# Designing a minibinder against an SMI1/KNR4 family protein

The target was an SMI1/KNR4 family protein from Flavobacterium alkalisoli, possibly a single domain of it.

Target sequence: MLEDIIDILKKNNIKPEPLFVEEINRFEKSCGVIFPATYKSFLQEMGKGAGHFMLGSDVFHKDIVDLSEGAKELIEENNLPQLPENAYVFWMHQGYQVAWFICNGNPNPDVYFFTEGEGSKDYVIMGTFTDFLDIQLQMSGLK

Starting minibinder: RSVEYDDRRREQYEQVIEIFRSLAAKNPNVDEEIVEEAEELIEEIAEDGDGEAYALLLQLLIQILQ

Computed backbone of the complex, before any changes:
């Protein structure tokens, strides 16, 4: 499912740092949602890190345990609707950008993206979770 | 208006602009209408760090990557 991404990391001499299944299960339970299959694969392959892939973003396990407060603040400050209970914030960047998906059984969900900035009033839908990771490969100079 | 256009955002936005232009130059099959729309968004981003224009440019980038 993420095989192309893993191959790219290997070609760039990056060793992904996985979360183990037991850790993923505990994490999922603590979040109160059922993670999409592609997100579970992301955690299982590189949930603890992946070299400089997505450096500067909060997306790996150590960083994402604190995202809910920051995301809530960003959403409230920008007058966005409160996220539904089955929304999961999987990514933030430098406190001014946030991405989430809806945990509704879709294995590769759409990504909702919001950034602060001039003229920015609402979120956009930015393709699927795997599309989001592909953009991040480009931005990390890996693809 | 809670976040000013700063060095961190400028660097990220300029990076995405460079990526889009590089991919468009390499791929002759990219729709001319997409390129024209992207250039308008790039202008808005470069002028004042327009966040909505950046998000829309990312959407166009996804289209040409697929």

All structures and binding outcomes here were predicted by computer, and none was measured.

## Round 1: R9L/Q12H

With R9L/Q12H, predicted binding was far weaker than for the starting design, the initial reference. On the binder's first helix, R9 had rested against target Y96, while Q12 had hydrogen-bonded to target Y96 and Q97 and packed against M139. The variant had no reliable bound pose, so lost polar contacts are only a possible explanation.

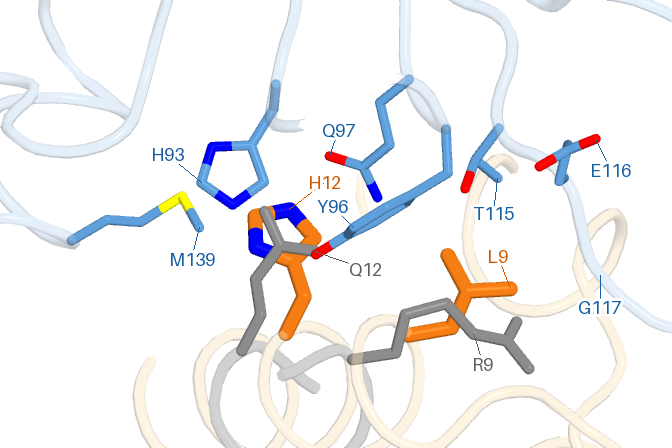
R9L/Q12H near target Y96, Q97 and M139, with old side chains in gray, new ones in orange and target residues in blue. Each close-up shows one of several predicted models, with close polar atoms joined by dashes; the text follows the consensus of the predictions, so the two can differ.

## Round 2: L23I/L61F

L23I/L61F sharply reduced predicted affinity. Binder L23, in helix 1, had grazed target Q138, and L61, in helix 3, had packed against target I135. No dependable pose emerged. Both substitutions kept hydrophobic character, so the trouble may have been shape: earlier branching at 23 or a bulky ring at 61.

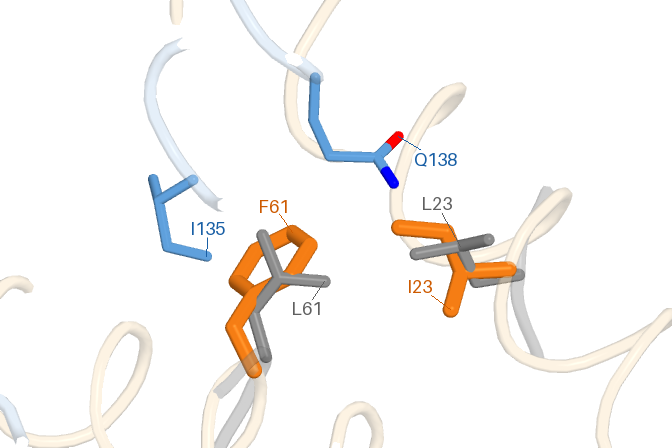
L23I/L61F laid onto the earlier design's pose, beside target I135 and Q138.

## Round 3: G49H/G51F

G49H/G51F ranked far worse than the reference. Binder G49 sat in a loop skimming target G117 and E118, and G51, in helix 3, shared a backbone hydrogen bond with E118. The variant could not be placed confidently. Where backbones approach this closely, there may be little room for rings.

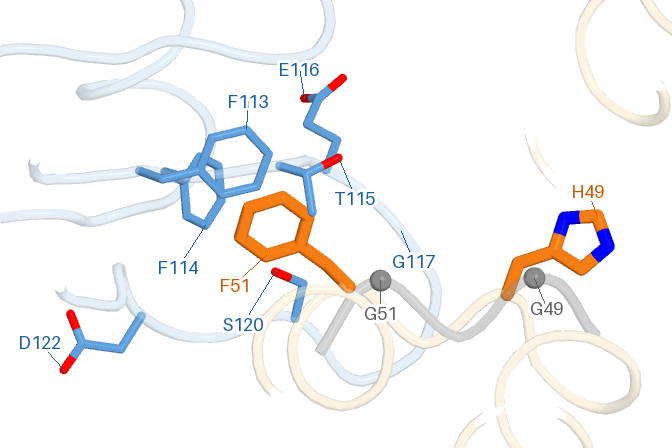
G49H/G51F laid onto the earlier design's pose, near target T115, E116, G117 and S120.

## Round 4: V3H/Y54F

Predicted affinity rose with V3H/Y54F, which became the reference. In the binder's N-terminal loop, V3 had packed against target E116, but H3 found no lasting partner. In helix 3, F54 kept the tyrosine's light contact with target Q97, F113 and T115, though not M139. Binder G49 gained a backbone hydrogen bond to target E118. That bond may have helped, but neither substitution can be credited alone.

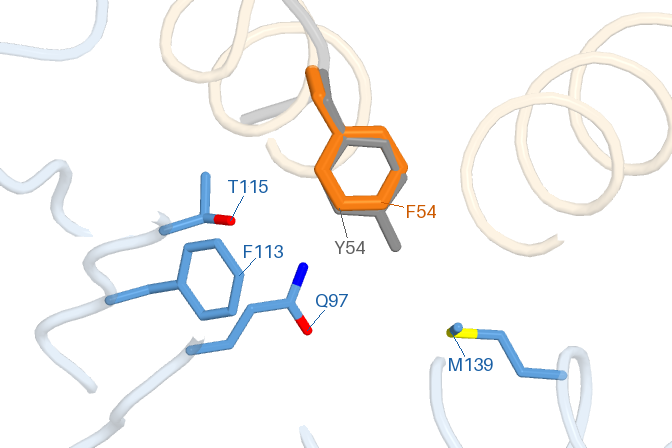
Y54F beside target Q97, F113, T115 and M139.

## Round 5: R8Q/L61V

R8Q/L61V weakened predicted binding. In binder helix 1, Q8 still touched target Q94 but lacked the arginine's hydrogen bond, while V61 stayed against target I135. Binder L58 gained contact with target I135 and lost F113, and G49's backbone bond disappeared. The shorter side chains may have loosened the fit.

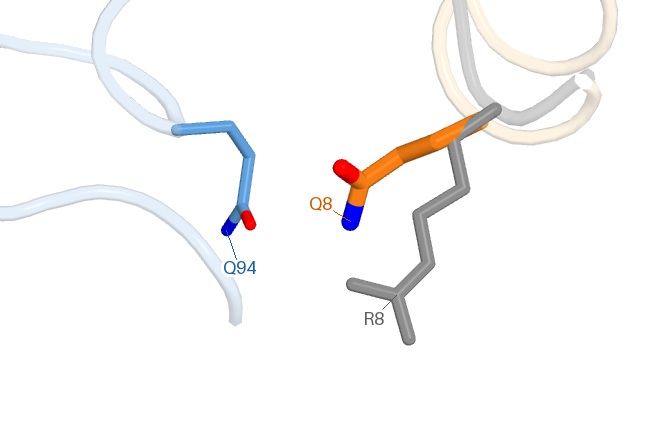
R8Q next to target Q94.

## Round 6: Q12D/G51A/E52G

Q12D/G51A/E52G was expected to enhance affinity, and all three were carried forward. Binder D12 hydrogen-bonded to target H93 and Y96 and packed against H93, giving up Q97 and M139. A carboxylate is a good acceptor for histidine and tyrosine donors.

In binder helix 3, A51 kept the backbone bond to target E118 and added packing against G117. G52, like E52, only brushed that loop, but removing an acid near E118 may have eased repulsion. The design improved even though binder G49 lost its bond and A55 lost contact with target V124.

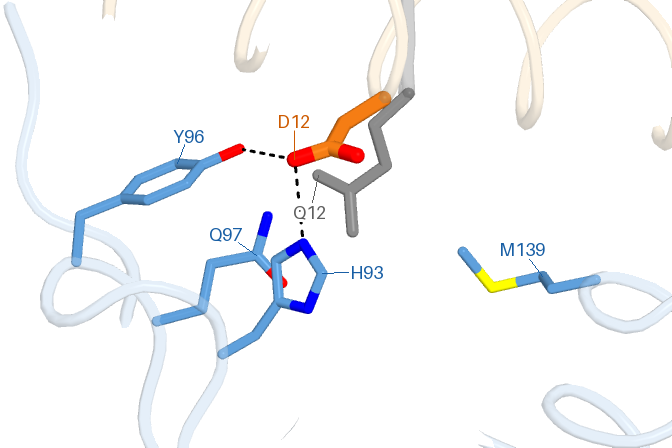
Q12D among target H93, Y96, Q97 and M139.

## Round 7: Y5M/R8F/L58S

Predicted affinity fell steeply with Y5M/R8F/L58S, and no convincing pose remained. Binder Y5 had made no consistent contact, R8 had lain against target Q94, and L58, in helix 3, had packed against target F113 and M126. A small, polar serine would cover that hydrophobic patch poorly, making it a plausible culprit.

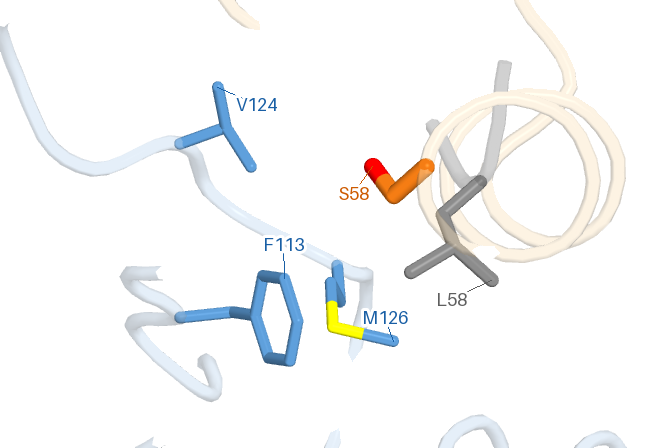
L58S facing target F113, V124 and M126.

## Round 8: D12T/L56V/L65N

D12T/L56V/L65N ranked worse. Binder T12 made only faint contacts where aspartate had bonded to target H93 and Y96, and V56 lost the leucine's marginal touch on target V124. At the end of binder helix 3, N65 stayed against target I135 and added hydrogen bonds to D134 and Q138. These apparently could not offset the losses.

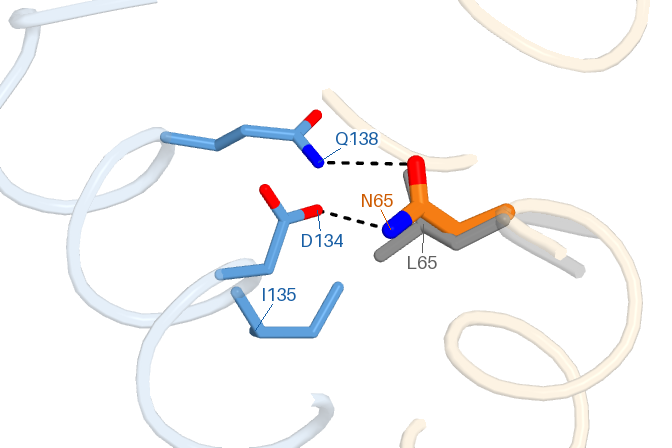
L65N beside target D134, I135 and Q138.

## Round 9: D12A/G52S/Q66K

For D12A/G52S/Q66K, predicted binding was much weaker. Binder A12 could form no side-chain hydrogen bonds and merely grazed target Y96, while S52 changed little. The binder's terminal K66 turned a hydrogen bond with target D131 into a salt bridge, and R9 gained one with target E116. Losing the aspartate's bonds probably outweighed these charge pairs.

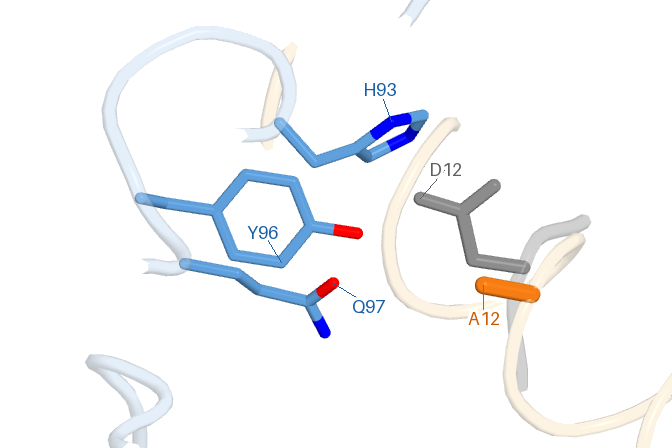
D12A near target H93, Y96 and Q97.

## Round 10: A51V/I62Q/Q66R

A51V/I62Q/Q66R caused a large decrease in predicted affinity. Binder A51 had nestled against target G117, I62 in helix 3 had packed against target M126, D131 and I135, and Q66 had bonded to D131. Without a trustworthy pose, the cause stayed uncertain. Valine may have crowded the target loop, or glutamine may have suited the largely hydrophobic site poorly.

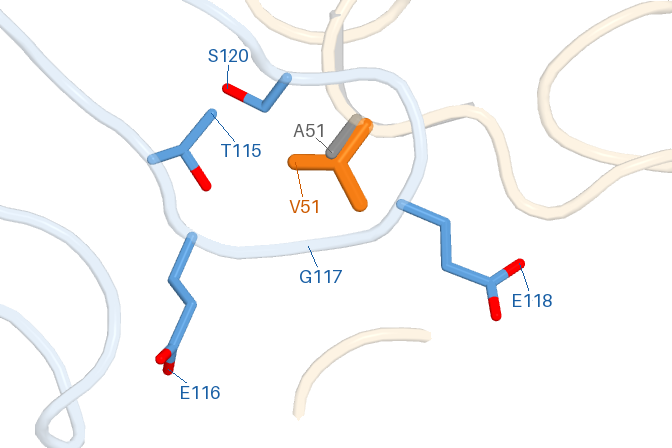
A51V beside the target stretch containing E116, G117 and E118.

## Round 11: Y5R/Q15F/I62S

Predicted affinity decreased with Y5R/Q15F/I62S. Binder position 5 remained without a regular partner. In helix 1, F15 packed against target M139 but could not keep glutamine's hydrogen bond to its backbone. S62 reached only target I135, losing M126 and D131. Either loss could explain the decline, which came despite a salt bridge from binder R9 to target E116.

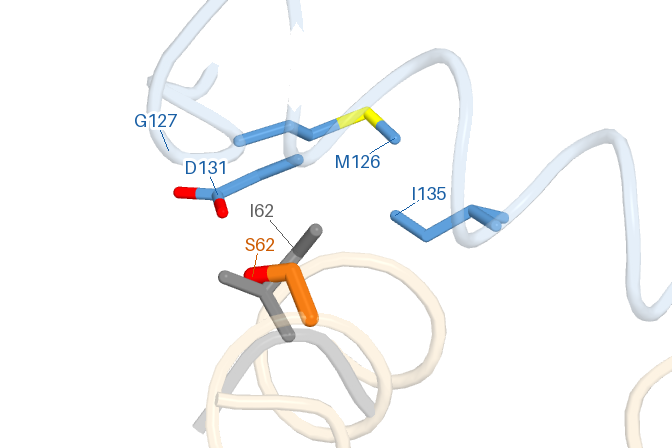
I62S facing target M126, D131 and I135.

## Round 12: D12S/L65K

D12S/L65K was expected to reduce affinity greatly. Binder S12 lost the bonds to target H93 and Y96. K65 left target I135 to form salt bridges with D131 and D134, while binder Q66 lost its D131 bond and Q15 its packing on target M139. Again, added charge pairs did not rescue a design lacking D12.

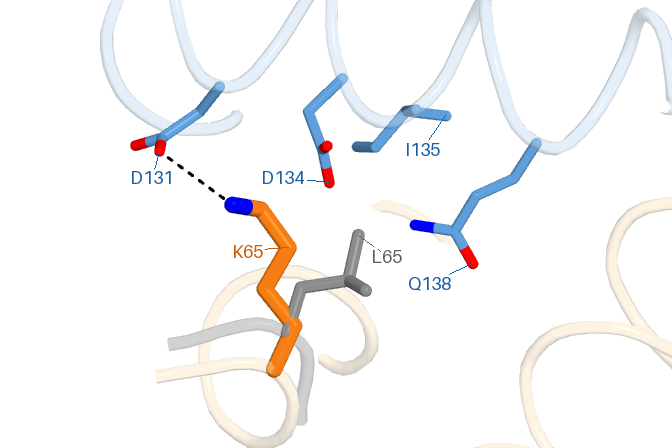
L65K among target D131, D134, I135 and Q138.

## Round 13: D12P/Q59L/I62L

D12P/Q59L/I62L ranked much worse. Binder P12 lacked the aspartate's hydrogen bonds, and proline could also have distorted helix 1. In helix 3, L59 still packed against target V124 but lost glutamine's bond to the I125 backbone. L62 kept the isoleucine's partners, so suspicion fell mainly on the other two substitutions.

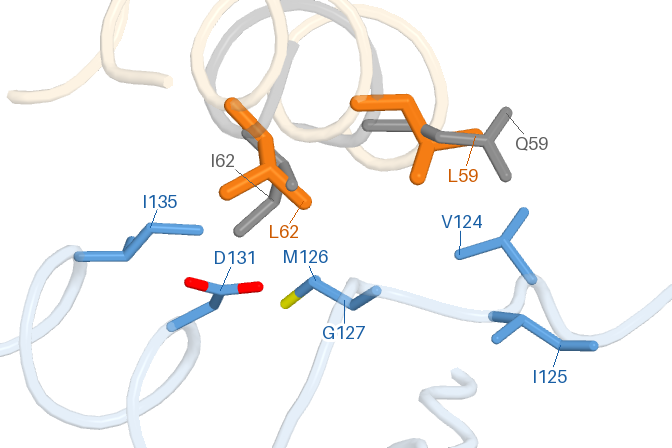
Q59L/I62L against target V124, I125, M126, D131 and I135.

## Round 14: L58F/I62R

With L58F/I62R, predicted affinity dropped heavily. Binder F58 kept target F113 and M126 and also reached I135 and M139. R62 lay against target M126 and G127, losing I135 and D131 and forming no salt bridge, while binder Q66 lost its D131 bond. The larger side chains may have overfilled this area, so broader contact need not mean a better fit.

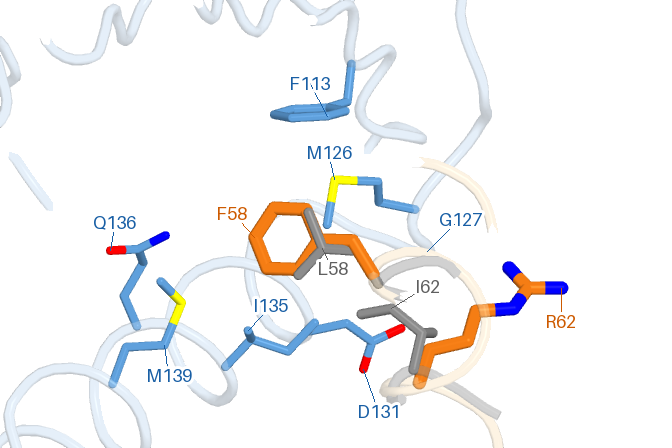
L58F/I62R near target F113, M126, G127, D131, I135 and M139.

## Round 15: R9I/A55I

R9I/A55I made predicted binding far weaker. Binder I9 packed against target Y96, as arginine had. In helix 3, A55 had sat against target F113, whereas I55 contacted T115, S120 and V124 instead. Binder Q59 lost its bond to the target I125 backbone, suggesting that the extra bulk had shifted the helix.

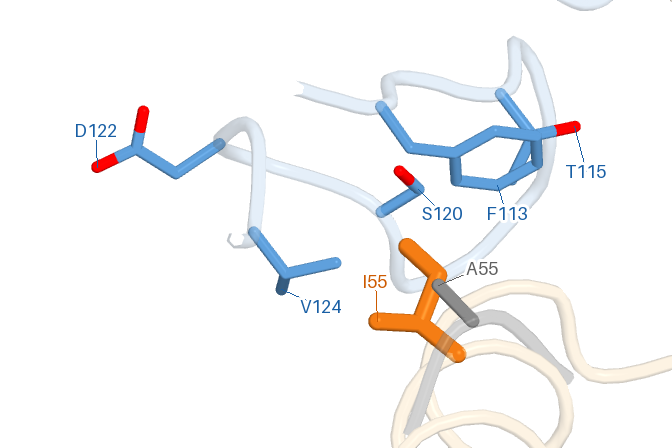
A55I among target F113, T115, S120 and V124.

## Round 16: I62V/Q66R

I62V/Q66R increased predicted affinity, and both were kept. The smaller binder V62 preserved packing against target M126, D131 and I135. R66 replaced the hydrogen bond to D131 with a salt bridge, and binder A55 regained target V124, as it had in several poorer variants. Charge pairing with the nearby packing intact may explain the gain. Q66R had also appeared in round 10, so its value seemed to depend on the accompanying substitutions.

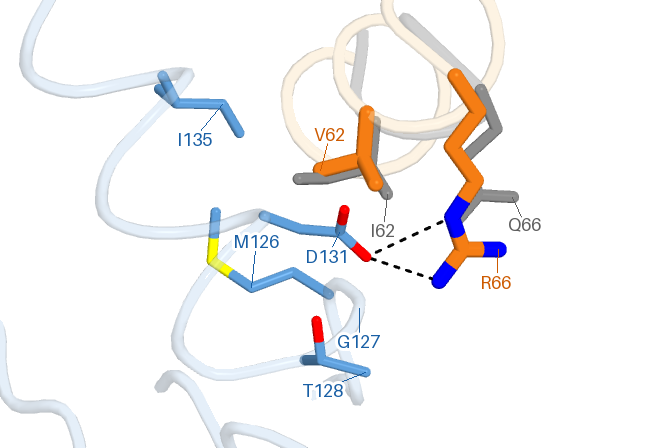
I62V/Q66R beside target M126, D131 and I135.

## The final design

The best design came from round 16 and carried V3H/Q12D/G51A/E52G/Y54F/I62V/Q66R. It ranked far better than the start, with a confidently predicted interface.

Final sequence: RSHEYDDRRREDYEQVIEIFRSLAAKNPNVDEEIVEEAEELIEEIAEDGDAGAFALLLQLLVQILR

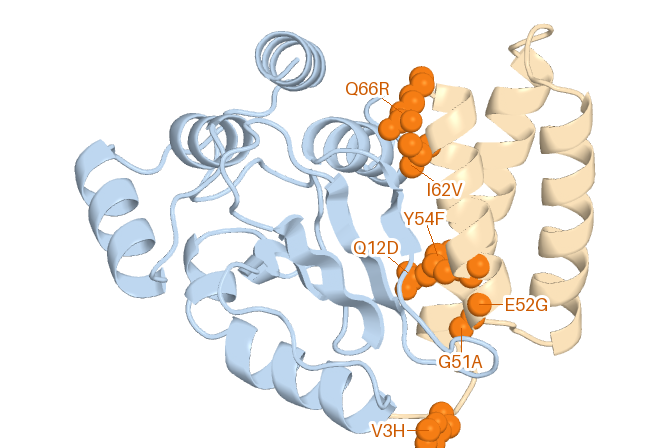
The final complex, with the target in pale blue, the binder in pale orange and side chains that differ from the start as orange spheres.

## What this target wants from a binder

Substitutions were always tested in groups, so these preferences are inferences. On binder helix 1, the predictions favored aspartate at 12, bonding to target H93 and Y96; every variant that replaced it ranked lower. They also favored keeping R8 by target Q94, R9 by Y96 and Q15 bonded to the M139 backbone. Binder V16 and I19, never varied, added packing against target M139.

On helix 3, the predictions favored alanine at 51 and 55, close to the target's G117 loop and F113. Medium-sized aliphatic residues (L58, V62 and L65) suited the hydrophobic surface of target F113, M126 and I135. Polar residues had specific partners: binder Q59 with the target I125 backbone, and R66 with target D131.

The predictions argued against bulk at binder positions 51, 55 and 58, polar or charged side chains at 58, 62 and 65, and salt bridges gained at the expense of existing packing or hydrogen bonds.